A nanobody against a RelE/StbE toxin, one side chain at a time

The surface this nanobody covers on its target, a RelE/StbE replicon stabilization toxin, is part strand, part helix and part loop. Hydrophobic side chains from a strand and a neighboring helix form one patch, and charged residues lie nearby.

The target sequence is: MIWIIVTKDEFERQFRDLTRKDKPLAERLAKAILKLEDNPYLGKPLSYDLSGLWSLRVGKYRIIYEINENEKKVILRAVSHRKKSY

The starting nanobody is: EVQLVESGGGLVQPGGSLTLSCAASGFTFSSYDMAWYRQAPGKKRELVAGVSSGGRTNYMDSVKGRFTISRDNAKNSVYLQMNSLRAEDTAVYYCAAWLFHRGGLSDEYWGQGTLVTVSS

Predicted structure:
């Protein structure tokens, strides 16, 4: 294993809210997240204004995360439906 | 209560060897990924070596061939054998443990650290 997955409180809350009545979604999201252990660069870097943040697309959803090169950590910040305004 | 307790740090001359140990309790050790991190004064904390629950290892480039990480699931322990030590290896070394749960949570545990000083 090269990279370590760490979750933050907002991600955990959002994951729970999205998946509490949708077990297949929980499995799809978890499977995609575990691929980041092998390669966190599977997602795309966000715009210059959000430097240091990355996005991984999972169907209708996206996962926002940071890559900490020194600690070899993938820090999961948020997960949400891609089409939501904000 | 989760505990990670490091030991084995000390003062050693360049070219010398040390073995760090980390005893774990309070969680199912065999399920967790384990790692050693280090932090020198004025520097960012960095991964030194990791060993997955499945036994796969990885090392930072500057320690490859000199350091060896291993785990003993029967003793709930992880080790770092450090050979050919250099002045730049001087740091506080931390044992750490992680698990990403399929429910979307992660566990992250840290020890208190053990000081390694490499000086003539």
């Amino acid at each position: 294993m090269i990279w370590i997955i760490v979750t933050k409180d907002e991600f955990e809350r959002q994951f729970r809210d999205l998946t509490r009545k949708d077990k297949p979604l929980a499995e799809r999201l978890a499977k995609a997240i575990l691929k980041l252990e092998d390669n966190p660069y599977l997602g795309k870097p966000l715009s210059y204004d959000l430097s240091g943040l990355w996005s991984l697309r999972v169907g209708k959803y996206r996962i926002i995360y940071e890559i900490n090169e020194n600690e070899k950590k993938v820090i999961l910040r948020a997960v949400s439906h891609r089409k939501k305004s904000y | 209560e989760v505990q990670l307790v490091e030991s084995g740090g000390g003062l050693v001359q360049p070219g010398g060897s040390l073995t760090l140990s980390c005893a774990a309790s309070g969680f199912t050790f065999s399920s967790y990924d384990m790692a050693w991190y280090r932090q020198a004064p004025g520097k960012k904390r960095e991964l030194v070596a990791g060993v997955s629950s499945g036994g796969r290892t990885n090392y930072m480039d500057s320690v490859k061939g000199r350091f060896t990480i291993s785990r003993d699931n029967a003793k709930n322990s992880v080790y770092l054998q450090m050979n050919s030590l250099r002045a730049e290896d001087t740091a506080v070394y931390y044992c750490a443990a992680w698990l990403f749960h399929r429910g979307g949570l992660s566990d992250e545990y840290w020890g208190q650290g053990t000081l390694v000083t490499v000086s003539s």

Residues are numbered sequentially along each chain, without an antibody numbering scheme. Every complex here is a computed model, and every outcome is a prediction drawn from it rather than a measurement. Each trial makes one change to the incumbent, the best design so far.

The first trial is W98F, in the binder's third binding loop, CDR3, where Trp98 rests against the target's strand residues Ile4 and Lys73. By the model, the variant is far less likely to bind. It has no reliable placement on the target, so there are no new contacts to explain the drop, and the starting design stays.

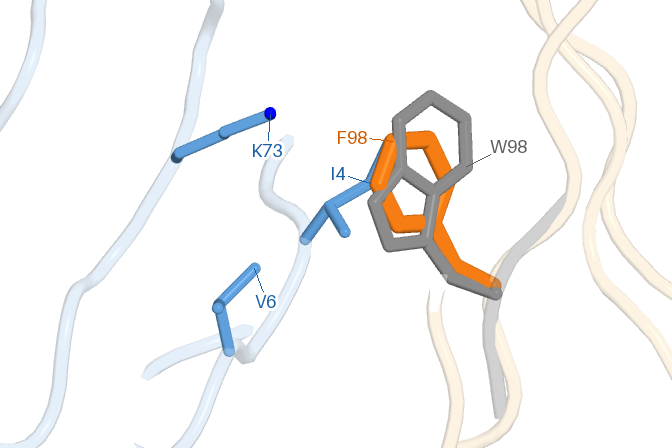
W98F is laid onto the earlier design's pose, with the old side chain in gray, the new one in orange, and target residues Ile4, Val6 and Lys73 in blue. Here and below, any dashes link polar atoms that lie close in one sampled model; the text goes by what most predictions agree on, which may be fewer bonds.

Next comes S106Q, also in CDR3. The binder's Ser106 lies against target Val6 and Thr7, hydrogen bonding to both the backbone and the side chain of the threonine. The model finds binding much less likely and cannot settle on a pose. Glutamine can form hydrogen bonds too, but it is probably too long for such a close approach to the strand.

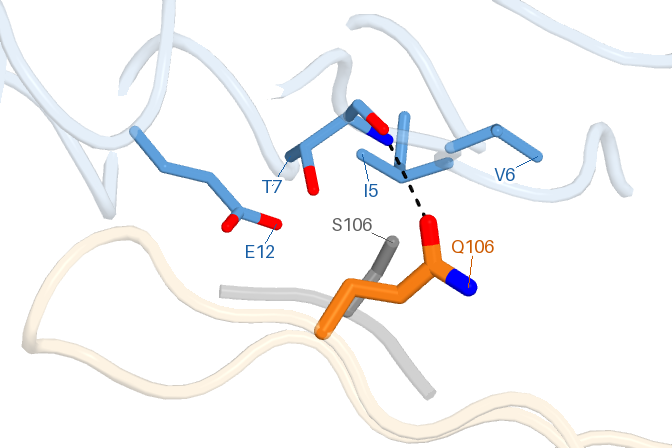
S106Q is shown with target Ile5, Val6, Thr7 and Glu12.

F100W changes a CDR3 ring that bridges the target's strand, at Ile5 and Thr7, and its helix, at Ala30, Ile33 and Leu34. This variant is less likely to bind, by the model, and its placement is uncertain. Tryptophan is chemically suited to this mostly hydrophobic pocket but may be too bulky.

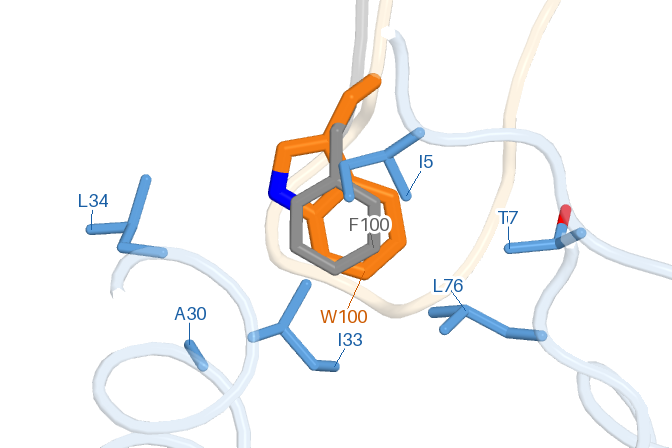
F100W appears among target Ile5, Thr7, Ala30, Ile33 and Leu34.

G104Y adds a ring where the binder's Gly104, in CDR3, only grazes target Thr7, Phe11, Glu12 and Phe15. Predicted binding becomes far less likely, and no dependable pose emerges. There may be little room here, or the loop may need a backbone shape that glycine adopts most easily.

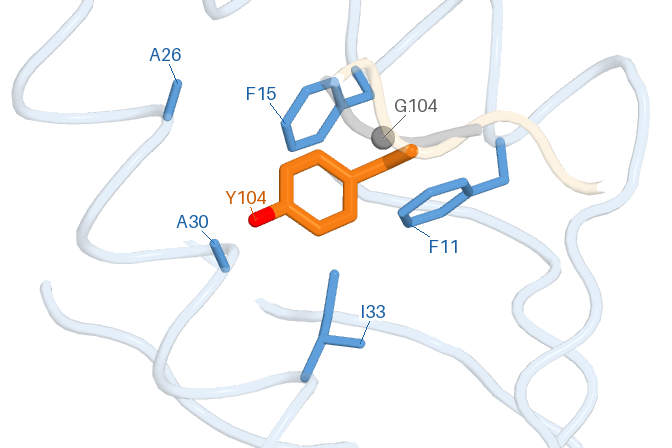
G104Y is drawn with target Phe11, Phe15, Ala26, Ala30 and Ile33.

S106Y returns to the binder serine that hydrogen bonds to target Thr7. The model rates it far less likely to bind and cannot place it with confidence. As with glutamine, a larger side chain plausibly pushes the loop off the strand.

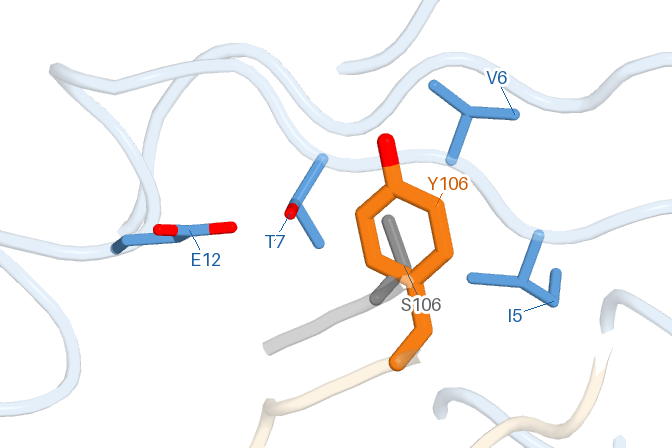
S106Y sits beside target Ile5, Val6, Thr7 and Glu12.

With F100K, lysine replaces the binder ring between the target's strand and helix. Binding is much less likely, according to the model. No clear pose results, but the cost of burying a charge among isoleucines and a leucine is a reasonable explanation.

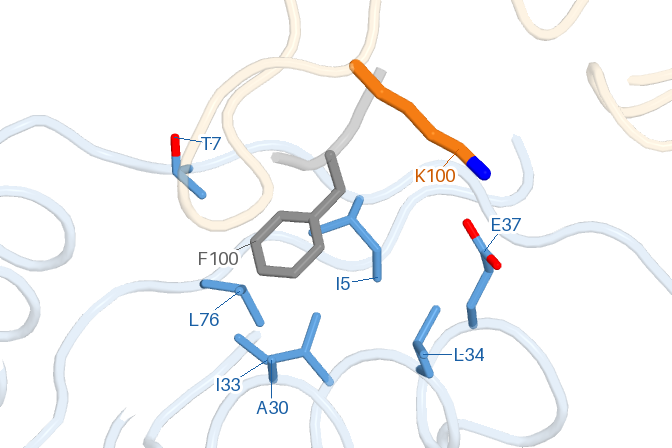
F100K is shown with target Ile5, Ala30, Ile33, Leu34 and Glu37.

L105Y alters the CDR3 leucine that leans on Glu12, in a target helix. By the model, this variant is more likely to bind, and it becomes the incumbent. The binder's new Tyr105 meets the same glutamate. A flat ring may cover it better, although the contacts alone do not explain the gain.

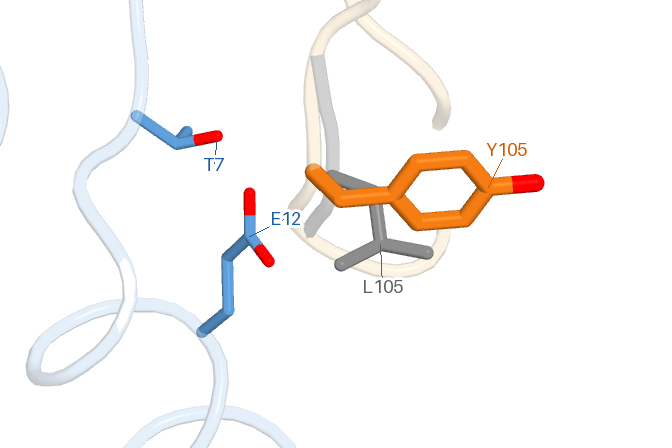
L105Y appears next to target Thr7 and Glu12.

G103Y replaces another CDR3 glycine, one that brushes target Phe15. The variant comes out less likely to bind in the model and is set aside. Tyrosine makes the same marginal contact, so the loop may be giving up glycine's flexibility for little in return.

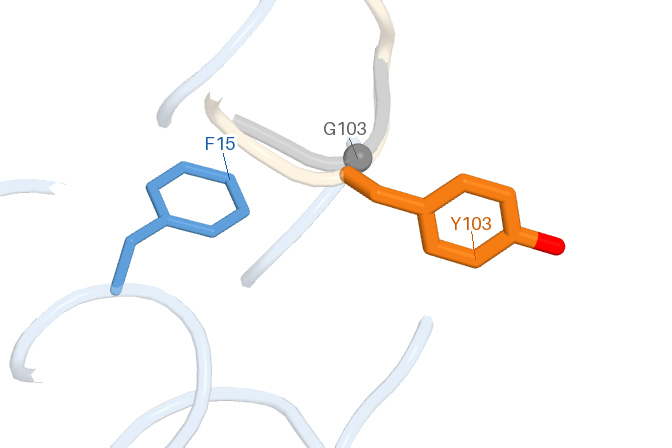
G103Y is drawn with target Phe15.

F100M puts a flexible hydrophobic chain where the binder's ring meets target Ile5, Ile33 and their neighbors. The model judges binding far less likely and offers no trustworthy pose. Hydrophobicity alone seems insufficient for this pocket, which suggests that shape and rigidity matter too.

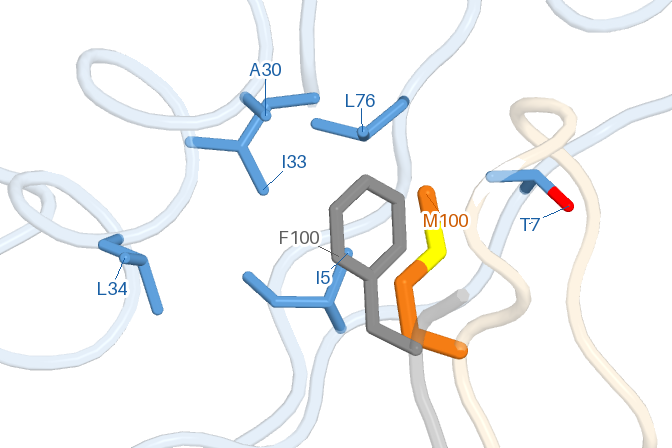
F100M is shown among target Ile5, Thr7, Ala30, Ile33 and Leu34.

D33T moves to CDR1, where the binder's Asp33 sits near another negative charge, target Glu37. This design is far more likely to bind, by the model, and takes over as the incumbent, carrying L105Y with it. The threonine makes no consistent contact with the target. The benefit probably comes from removing repulsion, which a neutral residue can do without touching anything.

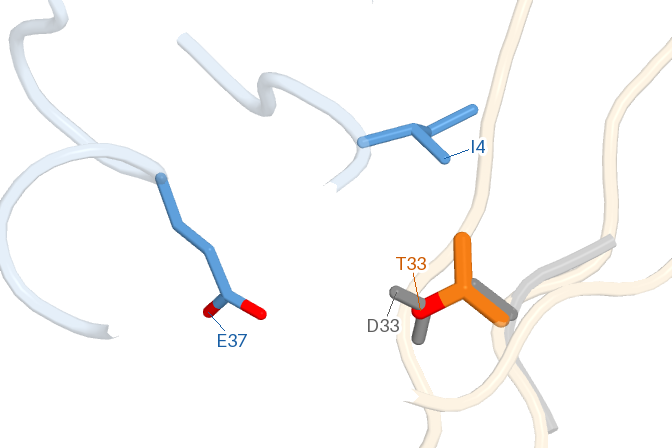
D33T appears with target Ile4 and Glu37.

Y105F takes the hydroxyl off the binder ring that lies against target Glu12. The modeled likelihood of binding is about the same, so the incumbent keeps tyrosine. Phenylalanine holds the same contact, suggesting that the ring matters more than the hydroxyl.

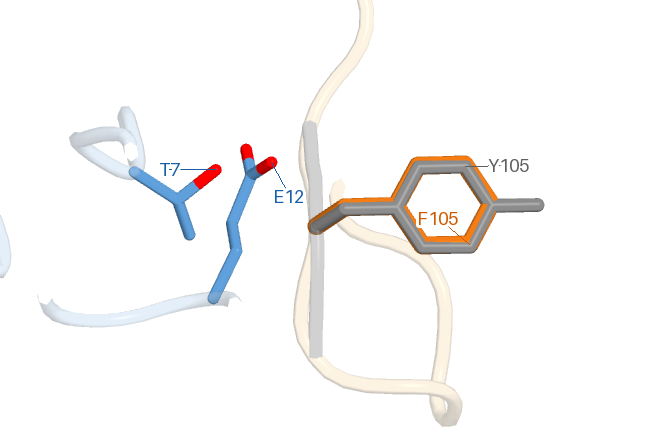
Y105F sits beside target Thr7 and Glu12.

V51I enlarges a CDR2 valine that only skims target Ile2. The model finds the variant about as likely to bind as the incumbent, and valine stays. Isoleucine's contact is just as faint, so the extra carbon apparently adds little to the interface.

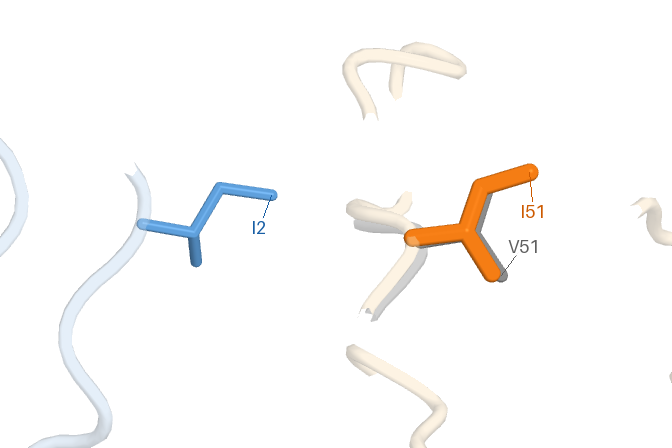
V51I is shown with target Ile2.

F100N brings a small polar amide to the pocket that the binder's Phe100 fills between strand and helix. Binding is far less likely by the model's estimate. Asparagine retains only target Ile5, and the binder's Arg102 also loses its contact with target Ala30. The ring may therefore help hold the neighboring stretch of CDR3 against the helix.

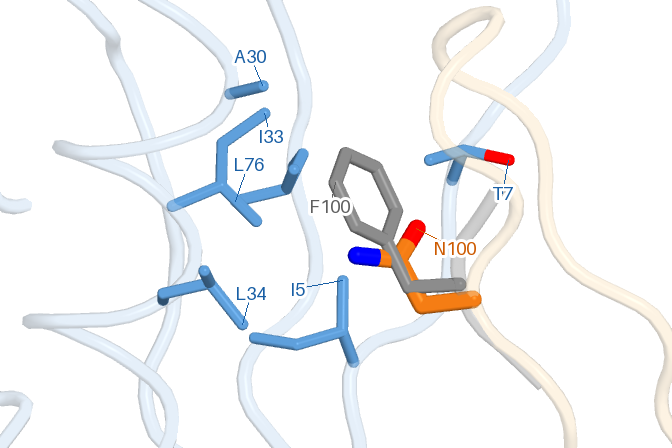
F100N is drawn among target Ile5, Thr7, Ala30, Ile33 and Leu34.

F100E substitutes an acid for the same ring, with its mostly hydrophobic target partners. The model makes this variant much less likely to bind and leaves its position unresolved. The pocket seems to tolerate a negative charge no better than a positive one.

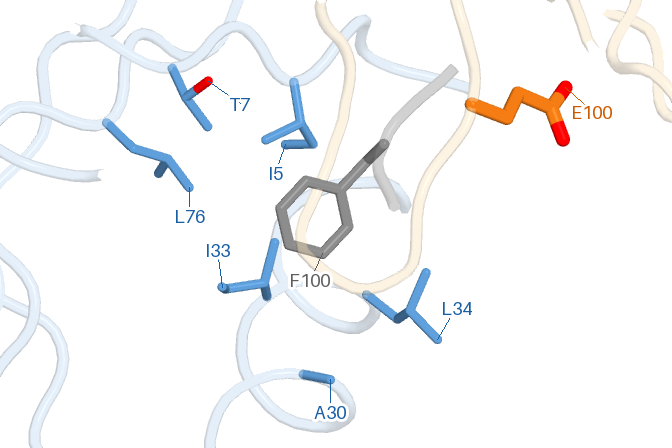
F100E appears with target Ile5, Thr7, Ala30, Ile33 and Leu34.

G104K places a long, charged chain at the binder glycine that lightly meets target Thr7, Phe11, Glu12 and Phe15. The predicted chance of binding falls sharply. Lysine still grazes the helix residues, but the binder's Phe100 and Arg102 both come away from target Ala30. Together with the tyrosine result, this suggests that a large side chain here distorts the loop.

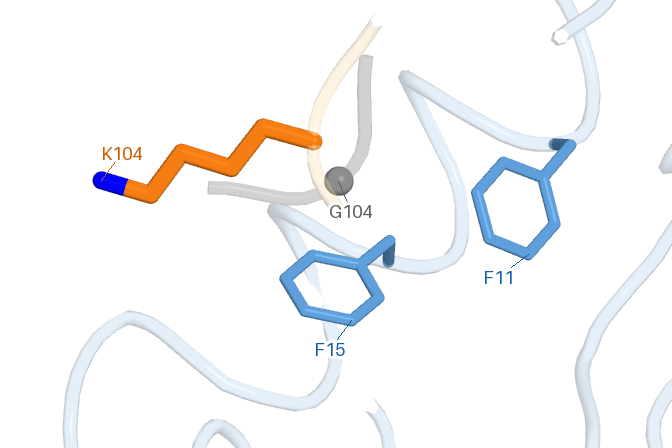
G104K is shown beside target Phe11 and Phe15.

F100I tries a branched hydrophobic residue in place of the binder ring that reaches from target Ile5 to Leu34. It is less likely to bind, by the model. Isoleucine keeps only the Ile5 contact. The binder's Arg56 loses its salt bridge to target Asp38, while its Arg102 loses both a salt bridge to target Glu27 and contact with target Ala30. Isoleucine is probably too short to secure the helix side of the pocket.

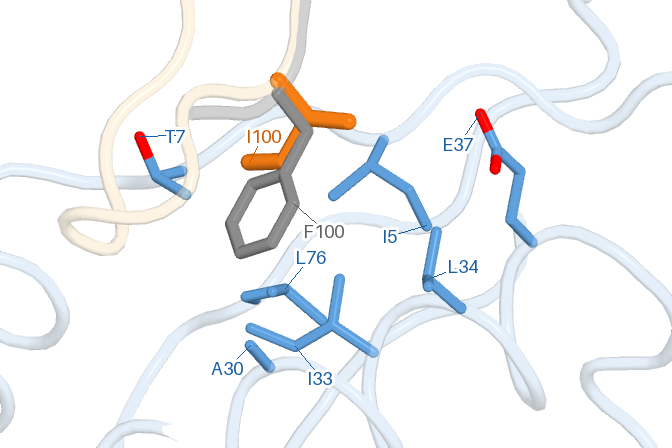
F100I is drawn with target Ile5, Ala30, Ile33, Leu34 and Glu37.

W98F is now made in the incumbent carrying D33T and L105Y, where the binder's Trp98 contacts target Ile4, Val6 and Lys73. The model rates the variant more likely to bind, and the change is kept. Phenylalanine touches the same residues, so the contacts explain neither the gain nor the contrast with the first trial. The smaller ring may be useful only when the rest of the interface is more secure, though the trials do not separate the roles of D33T and L105Y in that reversal.

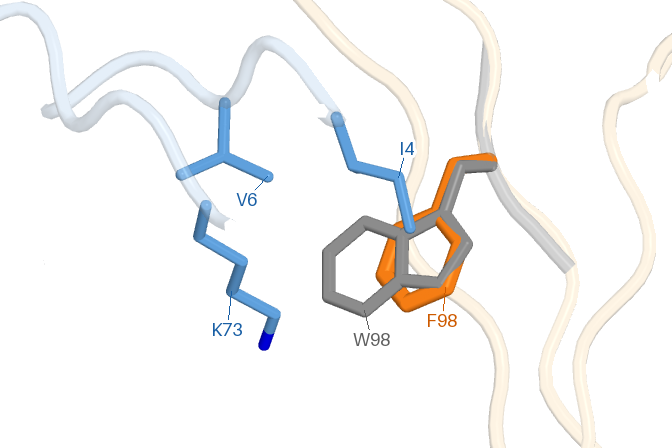
W98F appears with target Ile4, Val6 and Lys73.

The best design of the series combines D33T, W98F and L105Y. By the model, it is far more likely to bind than the start, and its interface is predicted with confidence.

Its sequence is: EVQLVESGGGLVQPGGSLTLSCAASGFTFSSYTMAWYRQAPGKKRELVAGVSSGGRTNYMDSVKGRFTISRDNAKNSVYLQMNSLRAEDTAVYYCAAFLFHRGGYSDEYWGQGTLVTVSS

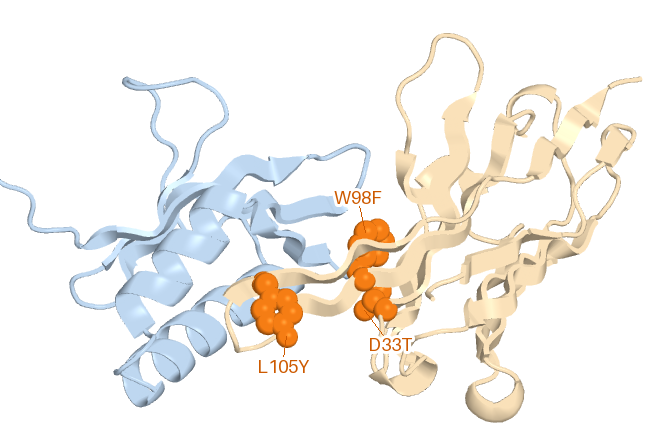
The whole final complex shows the target in pale blue and the binder in pale orange, with the side chains from D33T, W98F and L105Y as orange spheres.

The predictions favor a binder whose CDR3 fits closely between the target's strand and helices. Binder position 100 does best with phenylalanine: tryptophan and isoleucine fall short, and methionine, asparagine and the charged residues tried fall much further. Position 106 favors a small, hydrogen-bonding serine against target Thr7, and position 105 an aromatic ring against target Glu12. Position 98 favors phenylalanine over tryptophan, but only in the background with the other two changes.

Around that core, the modeled binder forms salt bridges from Arg45, Arg56, Arg102 and Glu108 to target Glu71, Asp38, Glu27 and Lys73, respectively, and its framework residues Tyr37 and Leu47 hold the target loop at Asn70 and Glu71. No trial changes these binder residues, so their importance is untested. What the predictions advise against is replacing the binder's Gly103 or, especially, Gly104 with a large residue, enlarging its Ser106, or leaving a negative charge at its position 33, next to the target's Glu37.